Biochemist: The target is a cyclic nucleotide-binding domain-containing protein, with the sequence: MTATYKTPRRPPAETHTMNNTEPVNLTKALASFDDVYSPRIVARMNDYDIRVAHTQGEHIWHVHEDTDEFFLVLDGRFDLALRDPDGTERAVRLHKGDTFVVPKGTEHKPSSPGASILMFEPTGTPTTGDRHEGEIPDHVDSTTGHEL

The starting nanobody, numbered sequentially along its chain, is: EVQLVESGGGLVQPGGSLRLSCAASGFTFRFFAYAWFRQAPGKEREGVSGILPALGEIYYADSVKGRFTISSDNAKNTVYLQMNSLRPEDTAVYYCARIPLVLGDYSFFTKPAYWGKGTLVTVSS

Here is the predicted structure of the unmutated complex.
């Protein structure tokens, strides 16, 4: 018996038609895409997105001026460099099972040797923040999120 | 950089056995799904078996069910294909691939993101 490839499901950019009554398995969701720092929306609850992402290497400094950003590390290690509004710099290292909220107005730069994360933030929050530093690398998602 | 390196191919008589290995590097092994494909001379590449190591989900093409066993070792970042009761029609170059799963269908024979270079298996008297 010969089998052919199937094309991976590729959600439309910037859609709000999420209406999933079936459970979403996050391991399978993460195995469905390759991009790093390119969150996929796995669910919407009220006016929030629940997103998952692969992380590896350094992301960019960015900030969300009006919204907090929740992180949960599903697997691996995830680091956040932080700059508070008063200019204080600090760092947080997150391991599997850790959660952390980056407050609105705090600049942050994610980095990781390899991790998967879950994010919870208002629908429409840009992946590169309201303001960011430096050139956006070609592979870095700069949209308001992708559906699975 | 993502690398997949196959080994373990060779010449074997019909009814014999071989174990193929696929060593993965350059990414976090446990986050992804893998498949073995094969290509016989003059034929298109076809799916053989797939695995999602993190959940232990496995798939086999009908032509190899009961004869081939796919497995993985997360500590060694390696996928294996144990091939038993080999037949001349199993002769092919065998490729390891990292594949994006298709959600809802969970097919393992999707267009791979990455391929290995392949290892030749010849089943002949």
């Amino acid at each position: 018996m010969t089998a052919t490839y199937k094309t991976p499901r590729r959600p439309p950019a910037e859609t709000h038609t999420m209406n999933n009554t079936e459970p979403v398995n996050l391991t399978k969701a993460l195995a469905s895409f390759d991009d790093v720092y390119s969150p996929r929306i796995v669910a919407r609850m009220n006016d929030y997105d629940i997103r998952v992402a692969h992380t590896q290497g350094e992301h960019i400094w960015h900030v969300h001026e009006d919204t907090d950003e929740f992180f949960l590390v599903l697997d691996g290690r995830f680091d956040l460099a932080l700059r508070d509004p008063d200019g204080t710099e600090r760092a947080v290292r997150l391991h599997k099972g850790d959660t952390f909220v980056v407050p609105k107005g705090t600049e942050h730069k994610p980095s990781s040797p390899g991790a998967s994360i879950l994010m919870f933030e208002p629908t429409g929050t840009p992946t590169t923040g309201d303001r960011h530093e430096g050139e956006i690398p070609d592979h870095v998602d700069s949209t308001t999120g992708h559906e699975l | 950089e993502v690398q997949l390196v196959e080994s373990g191919g060779g010449l074997v008589q019909p009814g014999g056995s071989l174990r193929l290995s696929c060593a993965a590097s350059g990414f976090t092994f446990r986050f992804f799904a893998y498949a073995w494909f094969r290509q016989a001379p003059g034929k298109e590449r076809e799916g053989v078996s797939g695995i999602l190591p993190a959940l232990g989900e496995i798939y086999y093409a009908d032509s190899v069910k009961g004869r081939f066993t796919i497995s993985s070792d997360n500590a060694k970042n390696t996928v294996y294909l144990q091939m038993n009761s080999l037949r001349p029609e199993d002769t092919a170059v065998y490729y390891c691939a990292r594949i994006p799963l298709v959600l809802g269908d969970y097919s393992f024979f999707t267009k791979p993101a990455y391929w290995g270079k392949g290892t030749l298996v010849t089943v002949s008297s």

Structural biologist: All structures and binding effects here are computed, and none is measured.

Biochemist: The first variant changes the binder's Phe31 to Ser. This CDR1 ring lies against the target's His54, Asp75, Ala115 and Ser116. What happens?

Structural biologist: The calculation has no real preference, so the start remains the working design. Ser31 hydrogen-bonds to Ser116. The binder's Thr28 bonds to the Ala115 backbone and its Leu52 meets the target's Thr27, while its Arg30 loses a salt bridge with Asp75. Gains and losses may cancel.

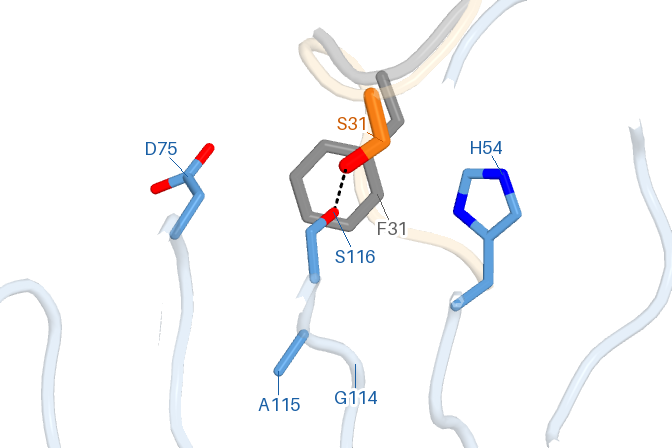
Phe31 to Ser near the target's His54, Asp75, Ala115 and Ser116, with the old side chain gray, the new one orange and target residues blue. In every panel, a dashed line is a polar contact in that particular model; the text follows the consensus of the predictions, so the two can differ.

Biochemist: What about Tyr106 to Phe, in CDR3? The tyrosine rests on the target's Lys28.

Structural biologist: It comes out about level and is not kept. The pose shifts, and Phe106 has no lasting hold on the target. The binder's Phe31 trades Ala115 for the target's Thr27 and Leu30, and the Arg30 salt bridge goes. With so much moving, the hydroxyl's own role is unclear.

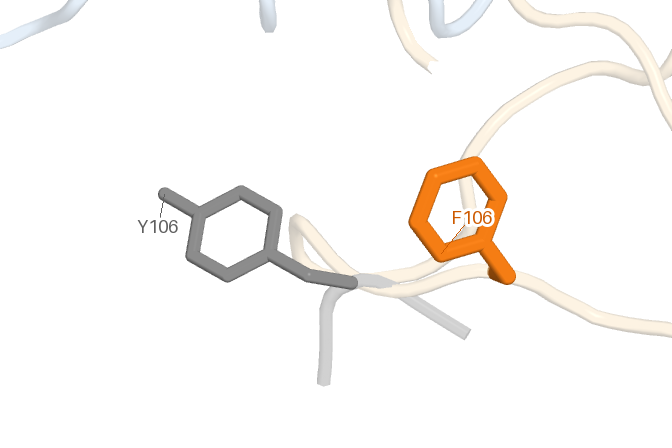
Tyr106 to Phe, with the old binder laid onto the new pose and no target residue close enough to draw.

Biochemist: Thr110, also in CDR3, only grazes the target's Tyr5 and Lys6. How does Thr110 to Leu fare?

Structural biologist: It is strongly disfavored by the calculation, which cannot place the binder with confidence. Such faint contacts don't explain that, though threonine may help shape the loop.

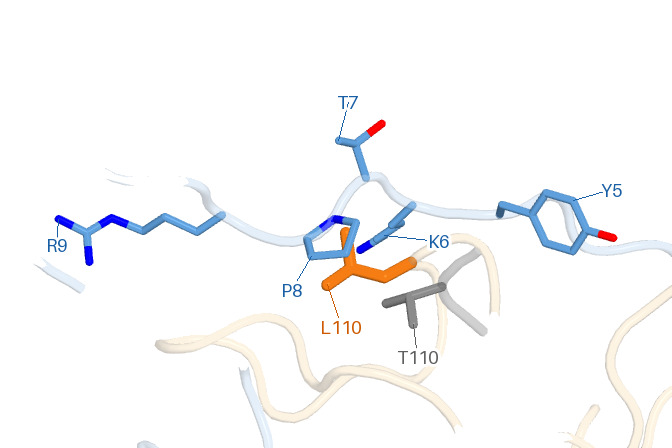
Thr110 to Leu, laid onto the earlier design's pose, near the target's Tyr5, Lys6 and Pro8.

Biochemist: And Asp105 to Glu? This CDR3 aspartate forms a salt bridge with the target's Lys6.

Structural biologist: The calculation disfavors it heavily, and again no reliable pose emerges. The charge is unchanged, so the extra length may be the problem.

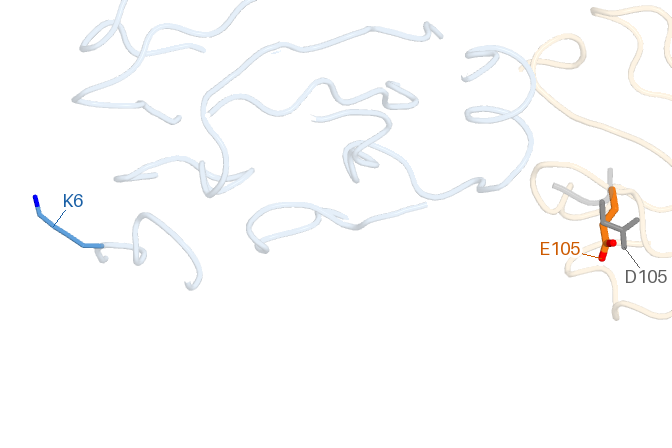
Asp105 to Glu beside the target's Lys6.

Biochemist: The binder's Ser107 leans on that same lysine. What does Ser107 to Thr do?

Structural biologist: The calculation is indifferent, and serine stays. Threonine keeps the Lys6 contact, so its added methyl seems to fit without contributing much.

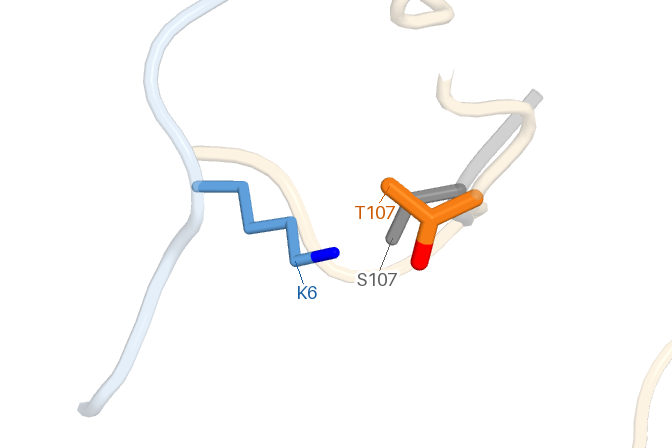
Ser107 to Thr beside the target's Lys6.

Biochemist: Next is Pro100 to Ile, in CDR3, where the proline touches the target's Pro8 and Ser32.

Structural biologist: This substitution is favored by the calculation and enters the working design. Ile100 keeps Ser32 but not Pro8. The binder's Phe32 and Tyr114 now reach the target's Asp34, the tyrosine by a hydrogen bond, and Leu52 settles against Lys28. The binder's Leu103 leaves the target's Leu148, and Tyr106 leaves Lys28. Removing proline's backbone constraint may let the loops seat better around the target helix spanning Thr27 to Ser32.

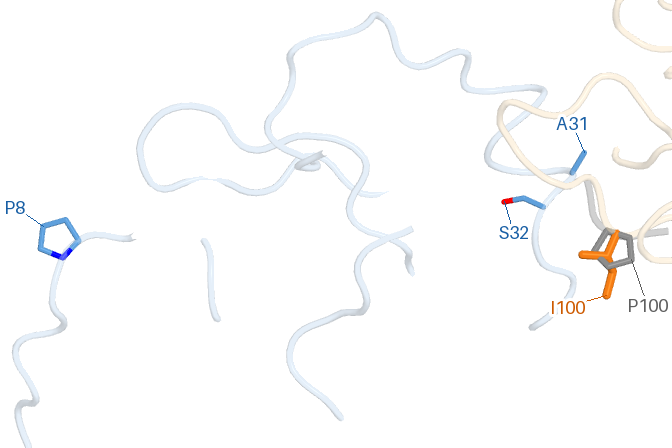
Pro100 to Ile near the target's Pro8, Ala31 and Ser32.

Biochemist: So Leu52, in CDR2, now sits against the target's Lys28. What about Leu52 to Val?

Structural biologist: The calculation disfavors it. Val52 merely brushes the target's Thr27, although Leu103 regains Leu148. Valine is probably too short to reach the hydrocarbon stem of Lys28.

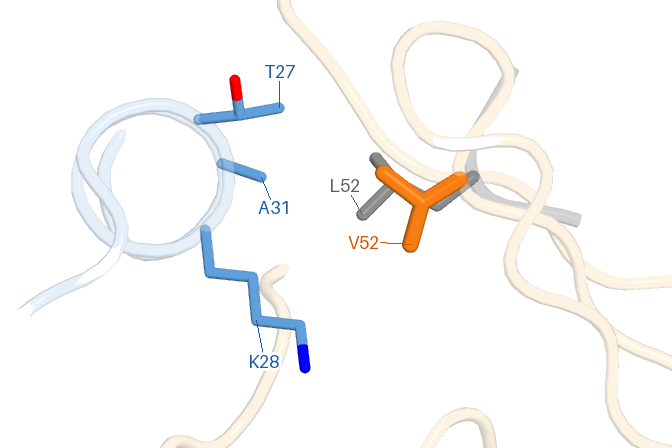
Leu52 to Val near the target's Thr27, Lys28 and Ala31.

Biochemist: Leu55, in the same loop, covers the target's Thr27 and Lys28. And Leu55 to Pro?

Structural biologist: That variant is disfavored too. Pro55 only skims Thr27. The binder's Gly26 and Thr28 pick up hydrogen bonds to the target, but Phe31 comes away from His54 and Ala115. Proline likely covers less of the helix and may bend the loop.

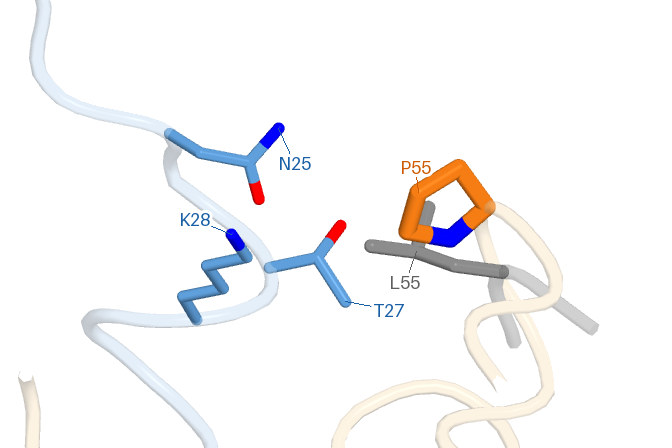
Leu55 to Pro near the target's Asn25, Thr27 and Lys28.

Biochemist: Ala113, in CDR3, makes no consistent contact with the target. What comes of Ala113 to Asn?

Structural biologist: The calculation favors it, so the working design now carries Ile100 and Asn113. The asparagine hydrogen-bonds to the target's Asp34 while Tyr114 gives up its own bond, and Ile100 also meets Asp34. An amide is a good donor for a carboxylate, and this one may be better placed than the tyrosine hydroxyl.

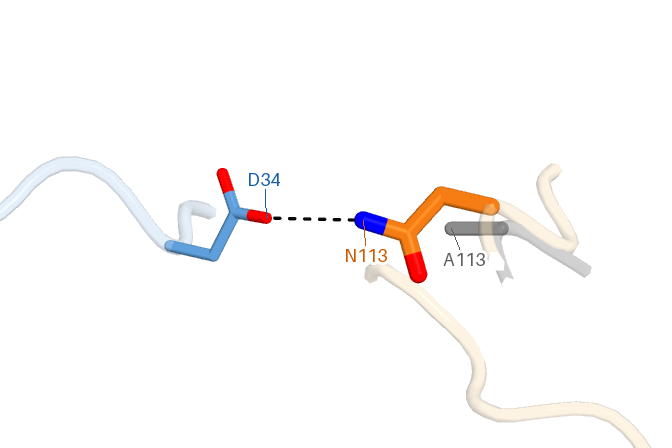
Ala113 to Asn beside the target's Asp34.

Biochemist: On this background, how does Leu52 to Val do? The leucine still lies against Lys28.

Structural biologist: Once more it is disfavored by the calculation. Val52 has no persistent target contact, which again suggests insufficient reach.

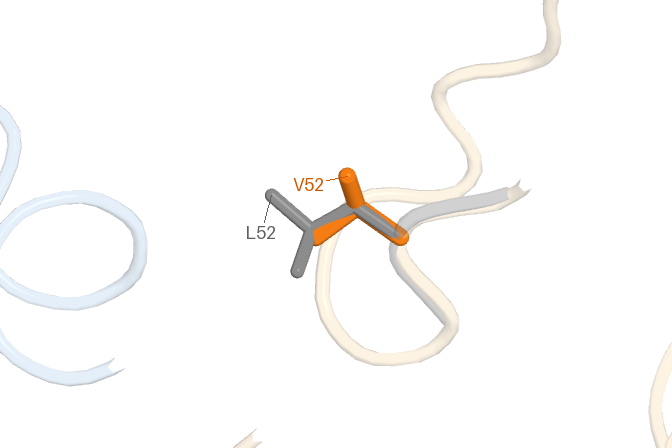
Leu52 to Val, with the old binder laid onto the new pose and no target residue close enough to draw.

Biochemist: And Leu52 to Gln, a longer, polar side chain at that Lys28 contact?

Structural biologist: The calculation disfavors it by a wide margin. Gln52 makes only glancing contact with the target's Thr27 and Ala31. Taken with valine, this suggests the position needs nonpolar character as well as length.

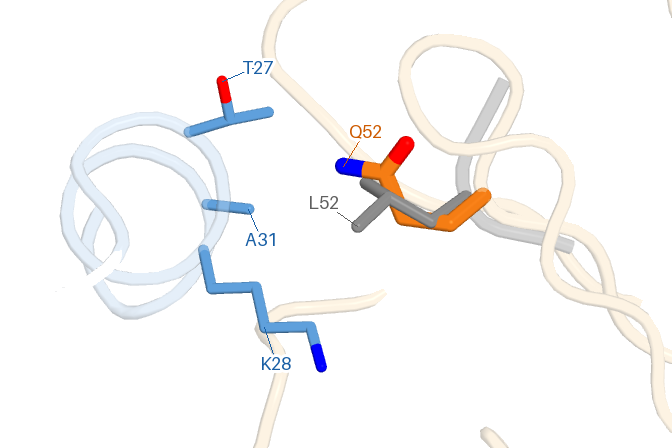
Leu52 to Gln near the target's Thr27, Lys28 and Ala31.

Biochemist: In CDR1, Arg30 lies along the target's Asp75 and forms a salt bridge with it. What about Arg30 to Val?

Structural biologist: It is disfavored. Val30 hardly reaches Asp75, and losing the charge pair is the likely cost.

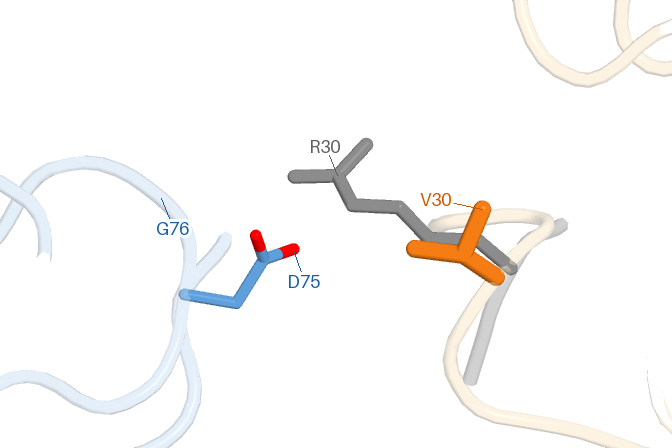
Arg30 to Val near the target's Asp75 and Gly76.

Biochemist: The binder's Tyr114 now just brushes Asp34. What does Tyr114 to Ile do?

Structural biologist: The calculation rates the two about equally, and tyrosine stays. Ile114 makes no regular target contact. With Asn113 bonding to Asp34, the tyrosine seems dispensable.

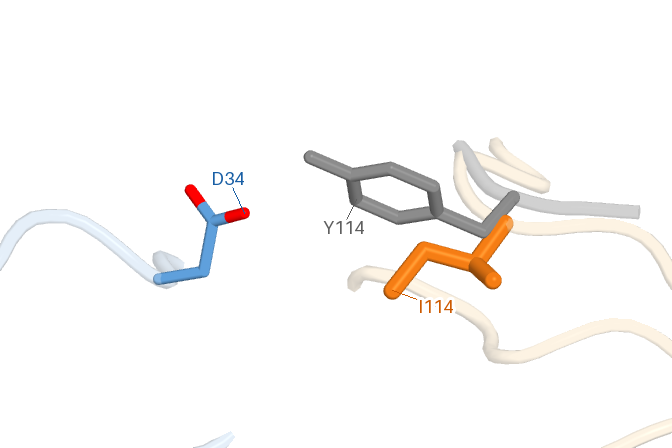
Tyr114 to Ile near the target's Asp34.

Biochemist: Then Leu103 to Tyr? This CDR3 leucine contacts the target's Lys28 and Ser32.

Structural biologist: It is neither favored nor disfavored, so the working design is unchanged. Tyr103 hydrogen-bonds to the target's Asn25 backbone and touches Lys28, Ala29 and Leu148, but no longer Ser32. There appears to be room for a ring, without a net predicted gain.

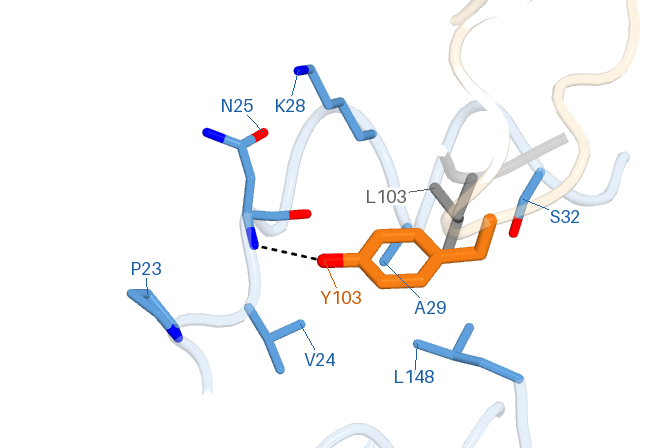
Leu103 to Tyr near the target's Asn25, Lys28, Ala29, Ser32 and Leu148.

Biochemist: What about Phe31 to Arg? The ring still sits against His54, Asp75, Ala115 and Ser116.

Structural biologist: The calculation strongly disfavors it. Arg31 hydrogen-bonds to His54 and the Asp34 backbone, but the binder's Arg30 loses Asp75 and its Phe32 loses His54. Serine was tolerated in the starting design even without the Arg30 salt bridge, so the trouble may be a long, charged side chain unsettling its neighbors more widely.

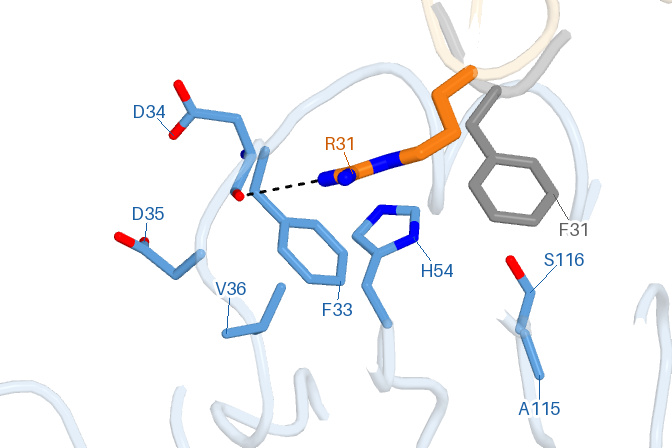
Phe31 to Arg near the target's Asp34, His54, Ala115 and Ser116.

Biochemist: And Arg30 to Leu, at the salt bridge with Asp75?

Structural biologist: Like valine, leucine is disfavored by the calculation. It holds no stable contact with the target. Nonpolar side chains of either size seem poor partners for this carboxylate.

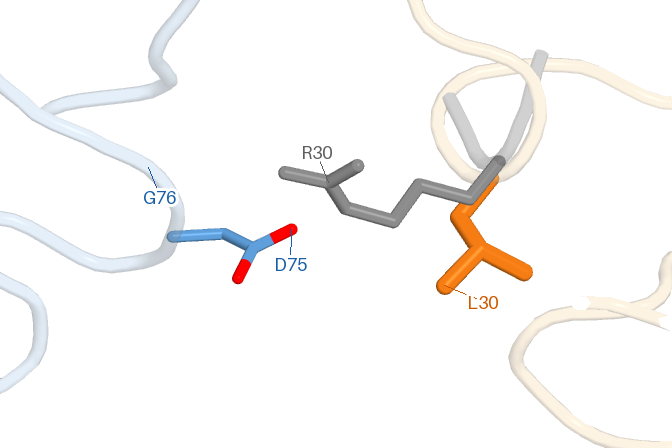
Arg30 to Leu near the target's Asp75 and Gly76.

Biochemist: Ile99, in CDR3, lightly touches the target's Ala31. How about Ile99 to Val?

Structural biologist: It makes little difference to the calculation and is not adopted. Valine keeps the same faint contact, so the missing carbon probably does little at the interface.

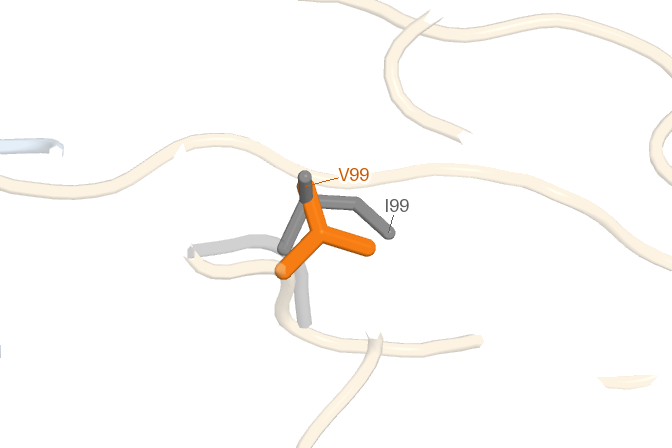
Ile99 to Val, with no target residue close enough to draw.

Biochemist: Its neighbor Arg98 forms a salt bridge with the target's Asp34. What happens with Arg98 to Ile?

Structural biologist: That is sharply disfavored by the calculation. Ile98 does not engage the target, and Asn113 also loses its bond to Asp34. Tyr114 regains its own and Phe32 meets the target's Ala31, evidently without compensating. Arginine probably anchors the polar network around Asp34.

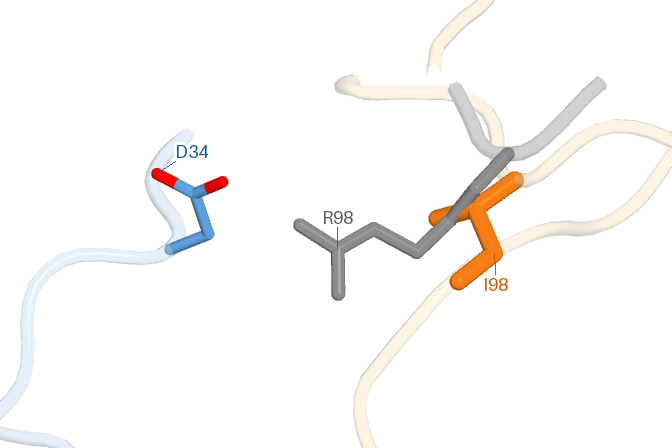
Arg98 to Ile near the target's Asp34.

Biochemist: Which design comes out best overall?

Structural biologist: The one combining Pro100 to Ile and Ala113 to Asn. The calculation greatly favors it over the start, with moderate confidence in its interface. Its sequence is: EVQLVESGGGLVQPGGSLRLSCAASGFTFRFFAYAWFRQAPGKEREGVSGILPALGEIYYADSVKGRFTISSDNAKNTVYLQMNSLRPEDTAVYYCARIILVLGDYSFFTKPNYWGKGTLVTVSS

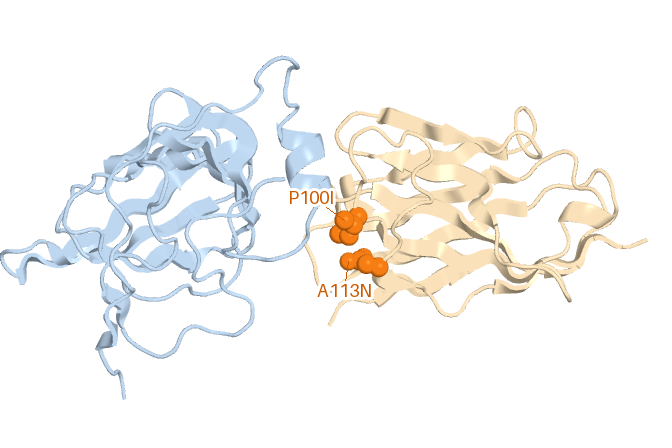
The final complex, with the target pale blue, the binder pale orange and the side chains that differ from the start as orange spheres.

Biochemist: What does this target want from a binder?

Structural biologist: The predictions favor positive partners for its aspartates: Arg98 for Asp34, supported by the Asn113 amide, and Arg30 for Asp75. Along its helix they favor nonpolar side chains with enough reach, namely Leu52 and Leu55 over Lys28, and Ile100 against Ser32, Phe33 and Asp34. In the model, the binder's Glu57 also pairs with Lys28, Leu101 bonds backbone to backbone with Ala31, and Phe31 and Phe32 cover His54. Binder positions 99, 103, 107 and 114 tolerate the substitutions tried.

The predictions argue against nonpolar replacements for either arginine, a shorter or polar residue at 52, proline at 55 and arginine at 31. Glu105 and Leu110 are also best avoided, although that evidence comes from the starting design and neither position is among the final model's contacts.